The target is a bacterial steroid Delta-isomerase.

Target sequence: MPDPVRMEAAVHEYVAAFADGSPERVAALFAEDATVEDPVGTPPHVGREAILVFYAESMKTGAKLTLEGPVRLTADHAVFPFSVHLHWEGSDKRVDVIDTFRFNENNQIIEMRAYFGPLNMHGFA

Starting nanobody, numbered sequentially: QLQLVESGGGLVQAGGSMRLSCAASRNIEYYLVGWHRQAPGKQRELVAKIFFETPDYADSVKGRFTISRDNTKNTVYLQMNSLKVEDTAVYYCAALSLFSVPYYWGQGTQVTVSS

Co-folded model of the target and the binder:
């Protein structure tokens, strides 16, 4: 079973990596064969290399994350609400998101899913 | 890589109508998709863009052009009505992923409006 202290720490590291603009720090949280589905309903990014590319691209927007509530923990999941603030298409945008992280026995993320849709996106219209 | 293919351009008389299509090689639901145009000797300019169901238009085309999308066909349309000679340009489809900076561009389609 993954360690709940390490699972919560991974959420804070994820947020800090965006503050730092470091896609490498994000990718380091993931298992080699992990997946990122962002948002849910779109084709996932599979494997650490694809995940690094995804976060490198997203960080070019200047995206910064703010936790909007406590991290919820299960035996192997962390689930947390946050907002993304980014500069995209010439102006500032905000997206309200819930992420789920599922962890393996080595405290690495093996599955990340991001929950948001058009009603959670502000400043895009 | 995302590929975009424009179609529907050609020759049309002033006052006429034309519909352009932009077919994407994969799902573009979470992309900002737009039409840009470039007349000879001018800079490329945004004409219309759409994100989800919300369109936005350049002032020069408001009330004459309509952008729409059909996500089941991975296609975005530009309906151009009341065409003017100054609408003559190469029209490019462009798509931008929500979490990305570089646009994907099509090869363009010529629209020529004769008087």
């Amino acid at each position: 079973m993954p360690d709940p202290v390490r699972m919560e720490a991974a959420v804070h590291e994820y947020v800090a990596a965006f503050a730092d603009g470091s896609p490498e720090r994000v990718a380091a949280l993931f298992a080699e064969d992990a997946t990122v589905e962002d948002p849910v309903g779109t084709p996932p990014h599979v494997g650490r290399e694809a995940i690094l590319v995804f976060y490198a691209e997203s960080m070019k927007t200047g995206a910064k994350l703010t936790l909007e509530g406590p991290v919820r923990l299960t035996a192997d999941h962390a689930v947390f609400p946050f907002s993304v603030h980014l500069h995209w298409e010439g102006s500032d945008k905000r997206v309200d998101v819930i992420d789920t992280f599922r962890f393996n026995e080595n405290n690495q993320i093996i599955e990340m899913r991001a929950y948001f849709g058009p009603l959670n996106m502000h400043g895009f219209a | 890589q995302l590929q975009l293919v424009e179609s529907g351009g050609g020759l049309v008389q002033a006052g006429g109508s034309m519909r352009l299509s932009c077919a994407a090689s994969r799902n573009i639901e979470y992309y900002l998709v737009g039409w840009h145009r470039q007349a000879p000797g001018k800079q490329r300019e945004l004409v219309a863009k759409i994100f989800f169901e919300t369109p936005d238009y350049a002032d020069s085309v408001k009330g004459r052009f309509t952008i729409s999308r059909d996500n089941t066909k991975n296609t975005v349309y530009l309906q151009m009505n009341s065409l003017k000679v100054e609408d003559t340009a190469v029209y490019y489809c462009a798509a931008l992923s929500l979490f990305s900076v570089p646009y994907y561009w099509g090869q363009g389609t010529q629209v020529t409006v004769s008087s």

All structures and effects described here come from computation, not from experiment.

## Trial 1: L96E and Y103E

What do two acidic substitutions in CDR3, L96E and Y103E, do to the starting design?

Result: The variant ranks worse. Binder Leu96 originally rests against target Trp88 and Glu89, and binder Tyr103 hydrogen-bonds to that glutamate. The new charges may repel it, though no reliable pose emerges.

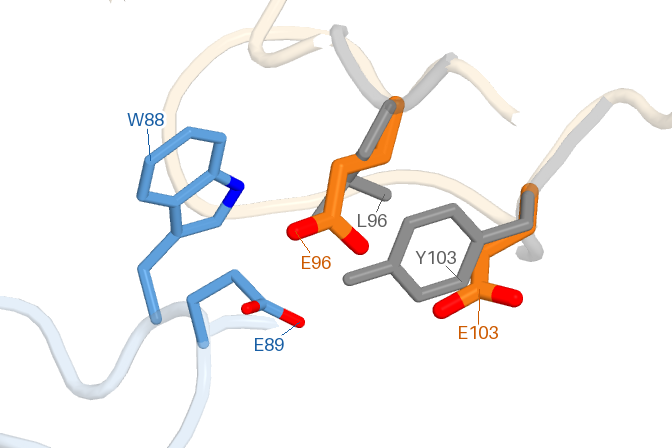
L96E and Y103E are overlaid on the earlier pose, with old side chains gray, new ones orange and target Trp88 and Glu89 blue. Each close-up shows one of several predicted models, with close polar atoms joined by dashes; the text counts only contacts that most of the models share.

## Trial 2: S100F

How does an aromatic ring fare in CDR3, through S100F?

Result: It scores below the starting design. Binder Ser100 hydrogen-bonds to target Glu57 and, through its backbone, to Trp88. Phenylalanine removes the hydroxyl and adds bulk, either of which could explain why the pose becomes uncertain.

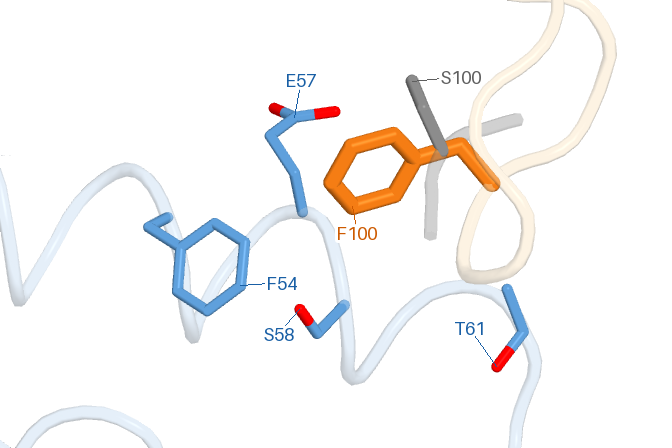
S100F is shown with target Phe54, Glu57, Ser58 and Thr61.

## Trial 3: L32H

What happens when CDR1 takes L32H?

Result: The substitution is predicted to be harmful. Leucine lies against target Trp88 and Glu89, and the more polar histidine may suit the tryptophan's ring less well. Its own contacts cannot be assigned reliably.

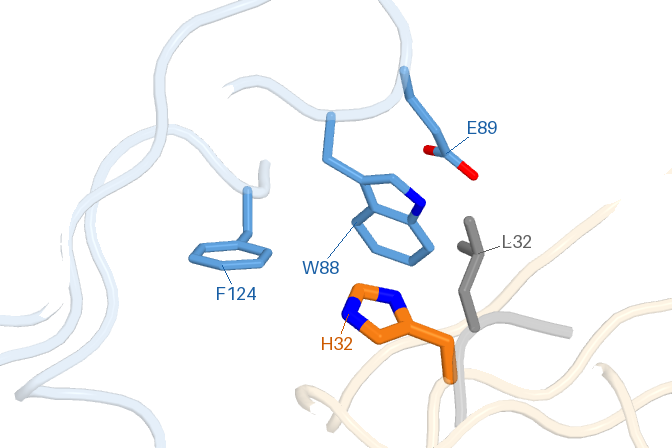
L32H appears beside target Trp88, Glu89 and Phe124.

## Trial 4: S97G and F99W

What follows from shrinking one CDR3 residue and enlarging another, with S97G and F99W?

Result: The pair ranks far better and becomes the working design. Binder Phe99 touches target Ser58 and Phe116. Tryptophan keeps these contacts and the backbone bond to Ser58, reaches target Phe54, Val84, Leu86 and Val95, and hydrogen-bonds to Asp38. A larger ring with an NH donor seems well matched to a greasy pocket containing an acid.

Binder Gly97 retains the backbone bond to target Trp88. Elsewhere, binder Asn27 gains contact with target Pro43, and binder Val101 a backbone bond to target Glu57. This trial alone cannot divide the credit.

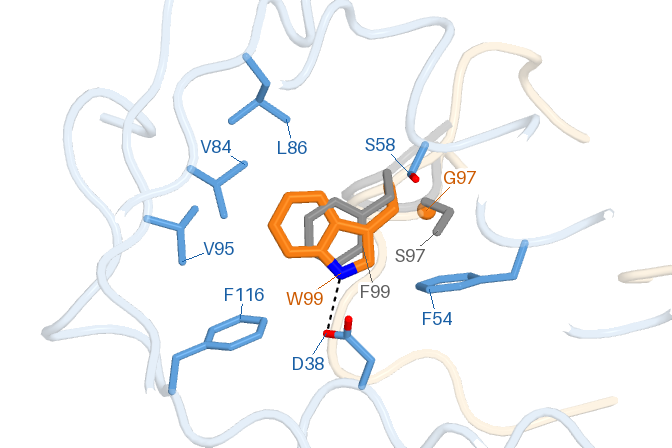
F99W and S97G are shown with target Asp38, Phe54, Ser58, Val84, Leu86, Val95 and Phe116.

## Trial 5: L98W

What about a second tryptophan next door, L98W?

Result: This comes out far behind the working design in the prediction. Binder Leu98 nestles against target Phe116, Met121 and Phe124, with a backbone bond to Trp88. The variant has no dependable pose, suggesting that tryptophan is too large here.

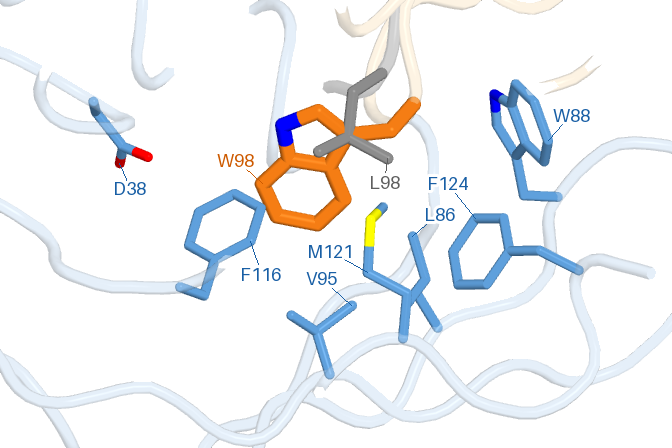
L98W is drawn with target residues including Trp88, Phe116, Met121 and Phe124.

## Trial 6: Y30I and G97F

How do Y30I in CDR1 and G97F in CDR3 perform together?

Result: They score far below the working design. Binder Tyr30 covers target Pro39, Thr42 and Phe116, a surface isoleucine may not span. Phenylalanine also adds bulk where glycine has none, but the pose is uncertain and either change could be responsible.

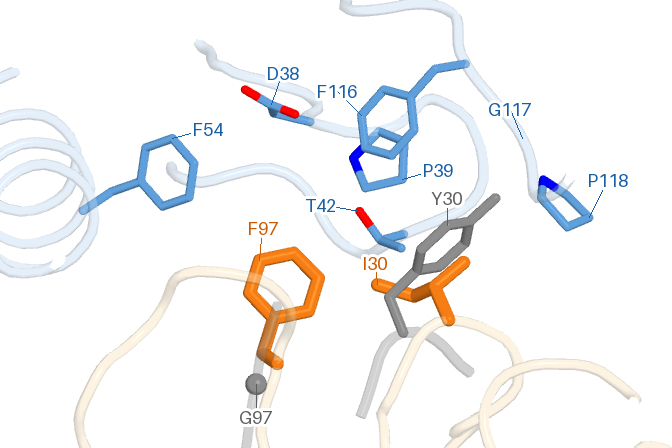
Y30I and G97F appear with target residues including Asp38, Pro39, Thr42 and Phe116.

## Trial 7: K49R and G97V

What is the effect of K49R in CDR2 alongside G97V in CDR3?

Result: The combination ranks far worse and cannot be placed with confidence. In the working design, binder Lys49 forms a salt bridge with target Glu89. Arginine keeps the charge but changes its geometry, while branched valine may strain CDR3. Neither effect is isolated.

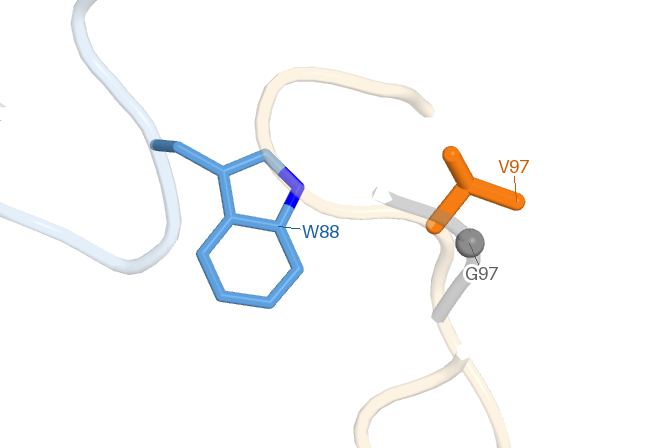
G97V is overlaid on the earlier pose near target Trp88.

## Trial 8: R26N and F52L

Where do R26N in CDR1 and F52L in CDR2 leave the design?

Result: It comes out ahead in the prediction, and both substitutions are kept. Binder position 26 only grazes target Pro43, before and after. Binder Leu52 keeps phenylalanine's contact with target Pro118 but, in this model, not with Met121. These contacts do not explain the gain.

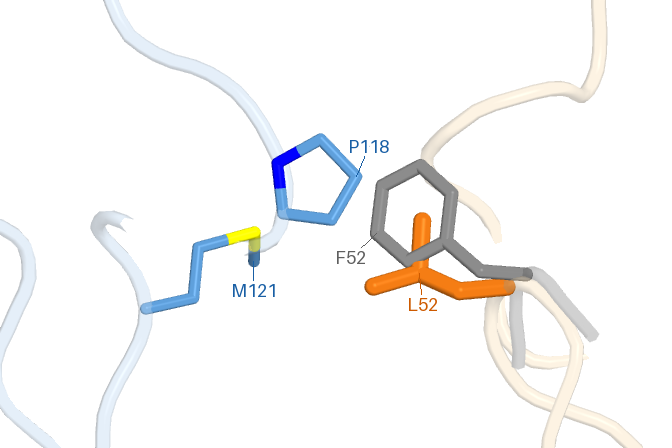
F52L is shown beside target Pro118 and Met121.

## Trial 9: N27I and S100Y

What comes of pairing N27I in CDR1 with S100Y in CDR3?

Result: The pair is predicted to be very harmful. It replaces the asparagine touching target Pro43 and the serine bonded to target Glu57, and no trustworthy pose remains. Crowding at position 100 would agree with S100F, although N27I may contribute.

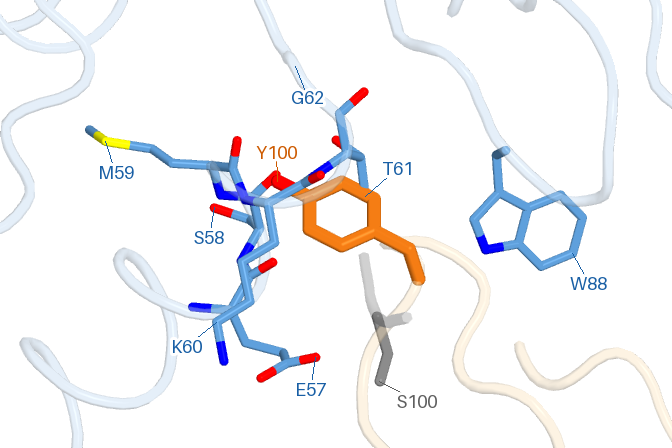
S100Y is overlaid on the earlier pose, with target Glu57 through Gly62 and Trp88.

## Trial 10: P102S

How does CDR3 respond to P102S?

Result: The variant scores above the working design and replaces it. Proline merely leans on target Glu57, whereas serine hydrogen-bonds to it through both backbone and side chain. The gain plausibly comes from serine's backbone NH and hydroxyl, both absent in proline. Binder Ser100 also settles against this glutamate.

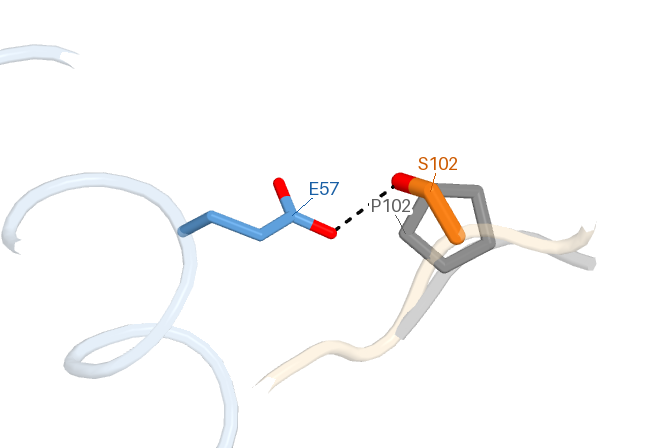
P102S is shown with target Glu57.

## Trial 11: N27M and S102H

What do N27M in CDR1 and S102H in CDR3 change?

Result: The design ranks far worse. Binder His102 keeps the backbone bond to target Glu57 but loses the side-chain bond. Binder residue 27 moves from target Pro43 to Gly41, and binder Tyr30 loses target Phe116. Any of these could matter.

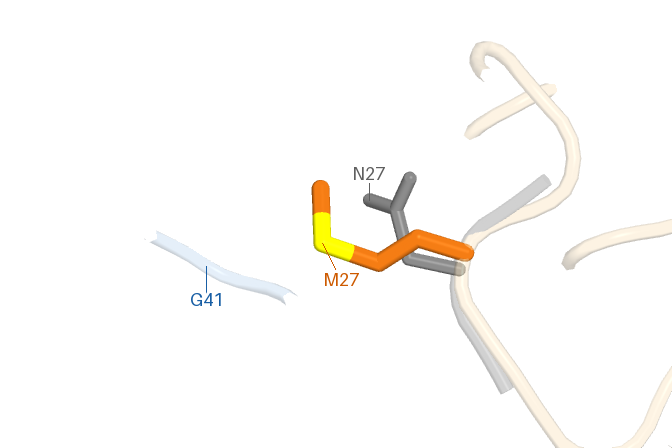
N27M appears near target Gly41, with the old binder overlaid on the new pose.

## Trial 12: W99L

What if CDR3 carries an aliphatic side chain through W99L?

Result: It scores far below the working design, with no reliable placement. Leucine is hydrophobic, but its side chain cannot hydrogen-bond to target Asp38 and probably leaves much of tryptophan's pocket empty.

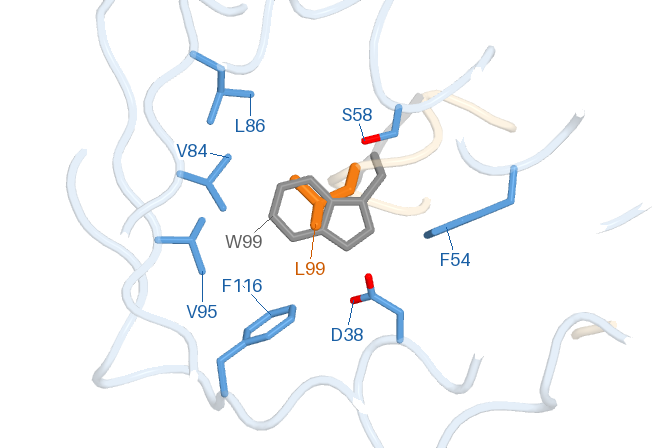
W99L is drawn with target residues including Asp38, Phe54, Leu86 and Phe116.

## Trial 13: N27W and G97L

How do two larger residues, N27W in CDR1 and G97L in CDR3, fare?

Result: They fall far behind in the prediction. The pose shifts, and neither holds a steady contact where their predecessors meet target Pro43 and Trp88. Binder Tyr30 loses target Phe116 and Met121, and binder Leu32 loses target Trp88. Added bulk at either site may displace the loops.

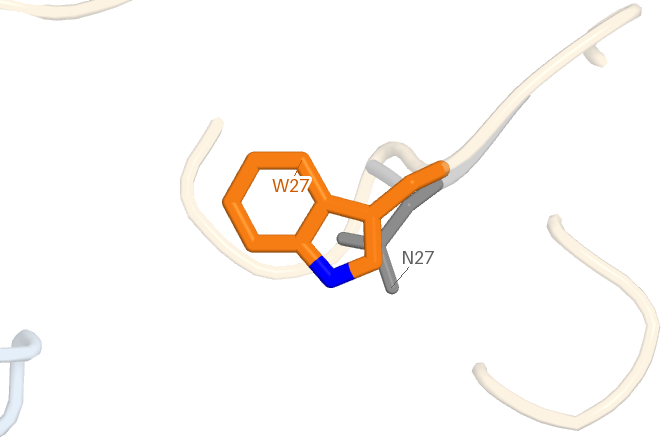
N27W is shown with the old binder overlaid on the new pose and no target residue close enough to draw.

## Trial 14: F51M and G97Y

What happens with F51M in CDR2 and G97Y in CDR3?

Result: The pair is predicted to be harmless, ranking about level, and is not kept. Binder Met51 retains target Trp88 and Phe124 but loses Met121. Binder Tyr97 keeps the backbone bond to target Trp88 and adds a hydrogen bond to the backbone of target Asp38, so a large residue can fit here.

New contacts from binder Tyr30 and Thr54 may help offset losses elsewhere, including the salt bridge from binder Lys49.

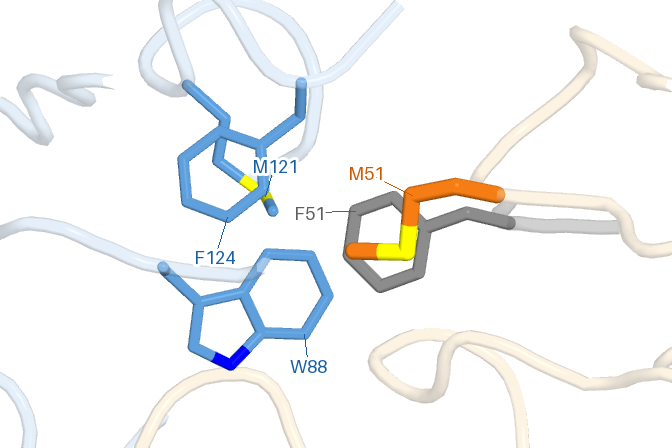
F51M is shown with target Trp88, Met121 and Phe124.

## Trial 15: W99F and V101G

What is the effect of trimming CDR3 with W99F and V101G?

Result: The variant ranks far worse, and its pose is uncertain. Phenylalanine lacks tryptophan's donor for target Asp38, while glycine removes the side chain lying against target Lys60 and Thr61 and may loosen the loop.

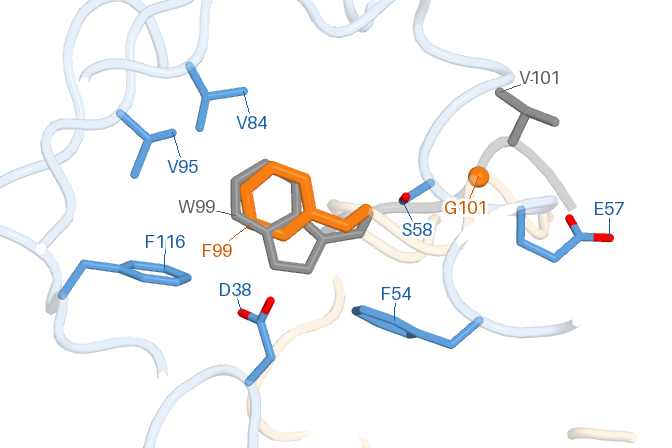
W99F and V101G appear with target residues including Asp38, Phe54, Glu57 and Phe116.

## Trial 16: W99F

What does W99F do alone?

Result: It scores far below the working design. Phenylalanine still meets target Phe54, Ser58 and Phe116, but loses Asp38, Val84, Leu86 and Val95. Binder Asn27, Tyr30 and Ser100 also lose contacts. This isolates tryptophan's value and suggests that it drives much of the gain in trial 4.

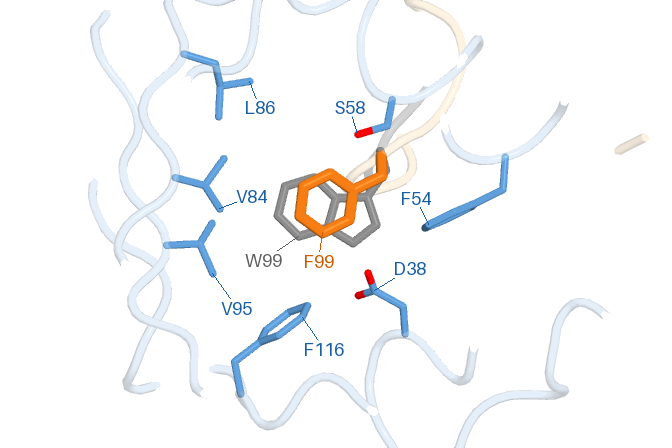
W99F is drawn with target residues including Asp38, Val84, Leu86 and Val95.

## Trial 17: S100H

How does a polar ring perform in CDR3, through S100H?

Result: It is predicted to be very harmful, leaving no dependable pose. Histidine could in principle replace serine's hydrogen bond to target Glu57. Since every variant with a ring here ranks worse, size is the likelier problem.

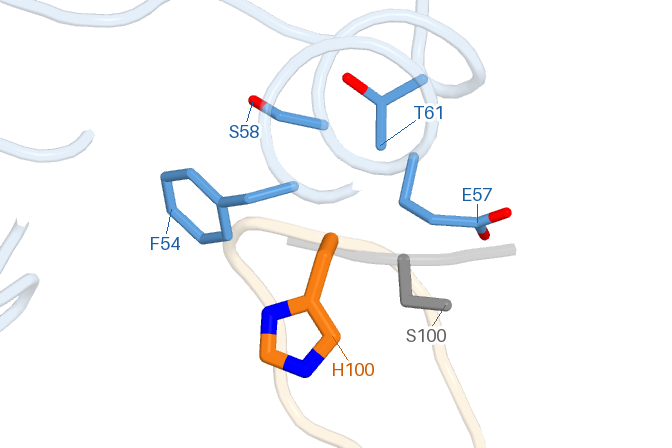
S100H is shown with target Phe54, Glu57, Ser58 and Thr61.

## The final design

The best design comes from trial 10. It carries R26N, F52L, S97G, F99W and P102S, ranks far better than the start and has a confidently predicted interface.

Final sequence: QLQLVESGGGLVQAGGSMRLSCAASNNIEYYLVGWHRQAPGKQRELVAKIFLETPDYADSVKGRFTISRDNTKNTVYLQMNSLKVEDTAVYYCAALGLWSVSYYWGQGTQVTVSS

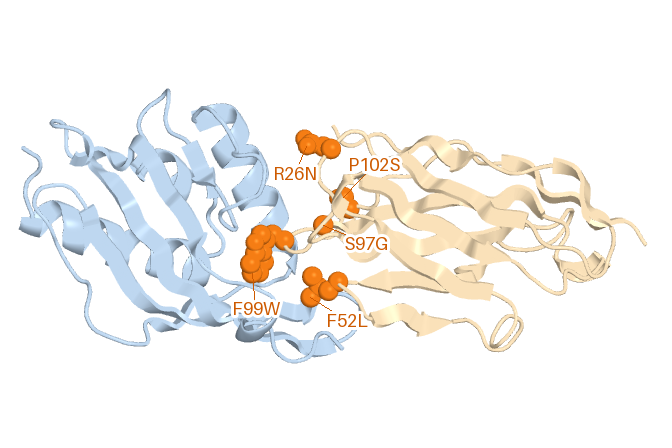
The final complex shows the target in pale blue, the binder in pale orange and side chains that differ from the start as orange spheres.

## What this target wants

Above all, the predictions favor tryptophan at binder position 99, filling a hydrophobic pocket while hydrogen-bonding to target Asp38. They also favor small hydrogen-bond donors, binder Ser100 and Ser102, beside target Glu57.

Around this core, binder Leu32, Phe51, Leu96 and Leu98 cover the target patch formed by Trp88, Phe116, Met121 and Phe124, and binder Tyr30 extends the coverage to target Pro39. Binder Lys49 and Tyr103 give target Glu89 a positive charge and a hydrogen bond.

The predictions argue against acids near target Glu89 and, on the binder, against histidine at 32, tryptophan at 98, smaller residues at 99 and rings at 100. Binder position 97 is less settled: glycine serves well and most larger residues accompany steep drops, but all are tested in pairs, and tyrosine is tolerated alongside F51M.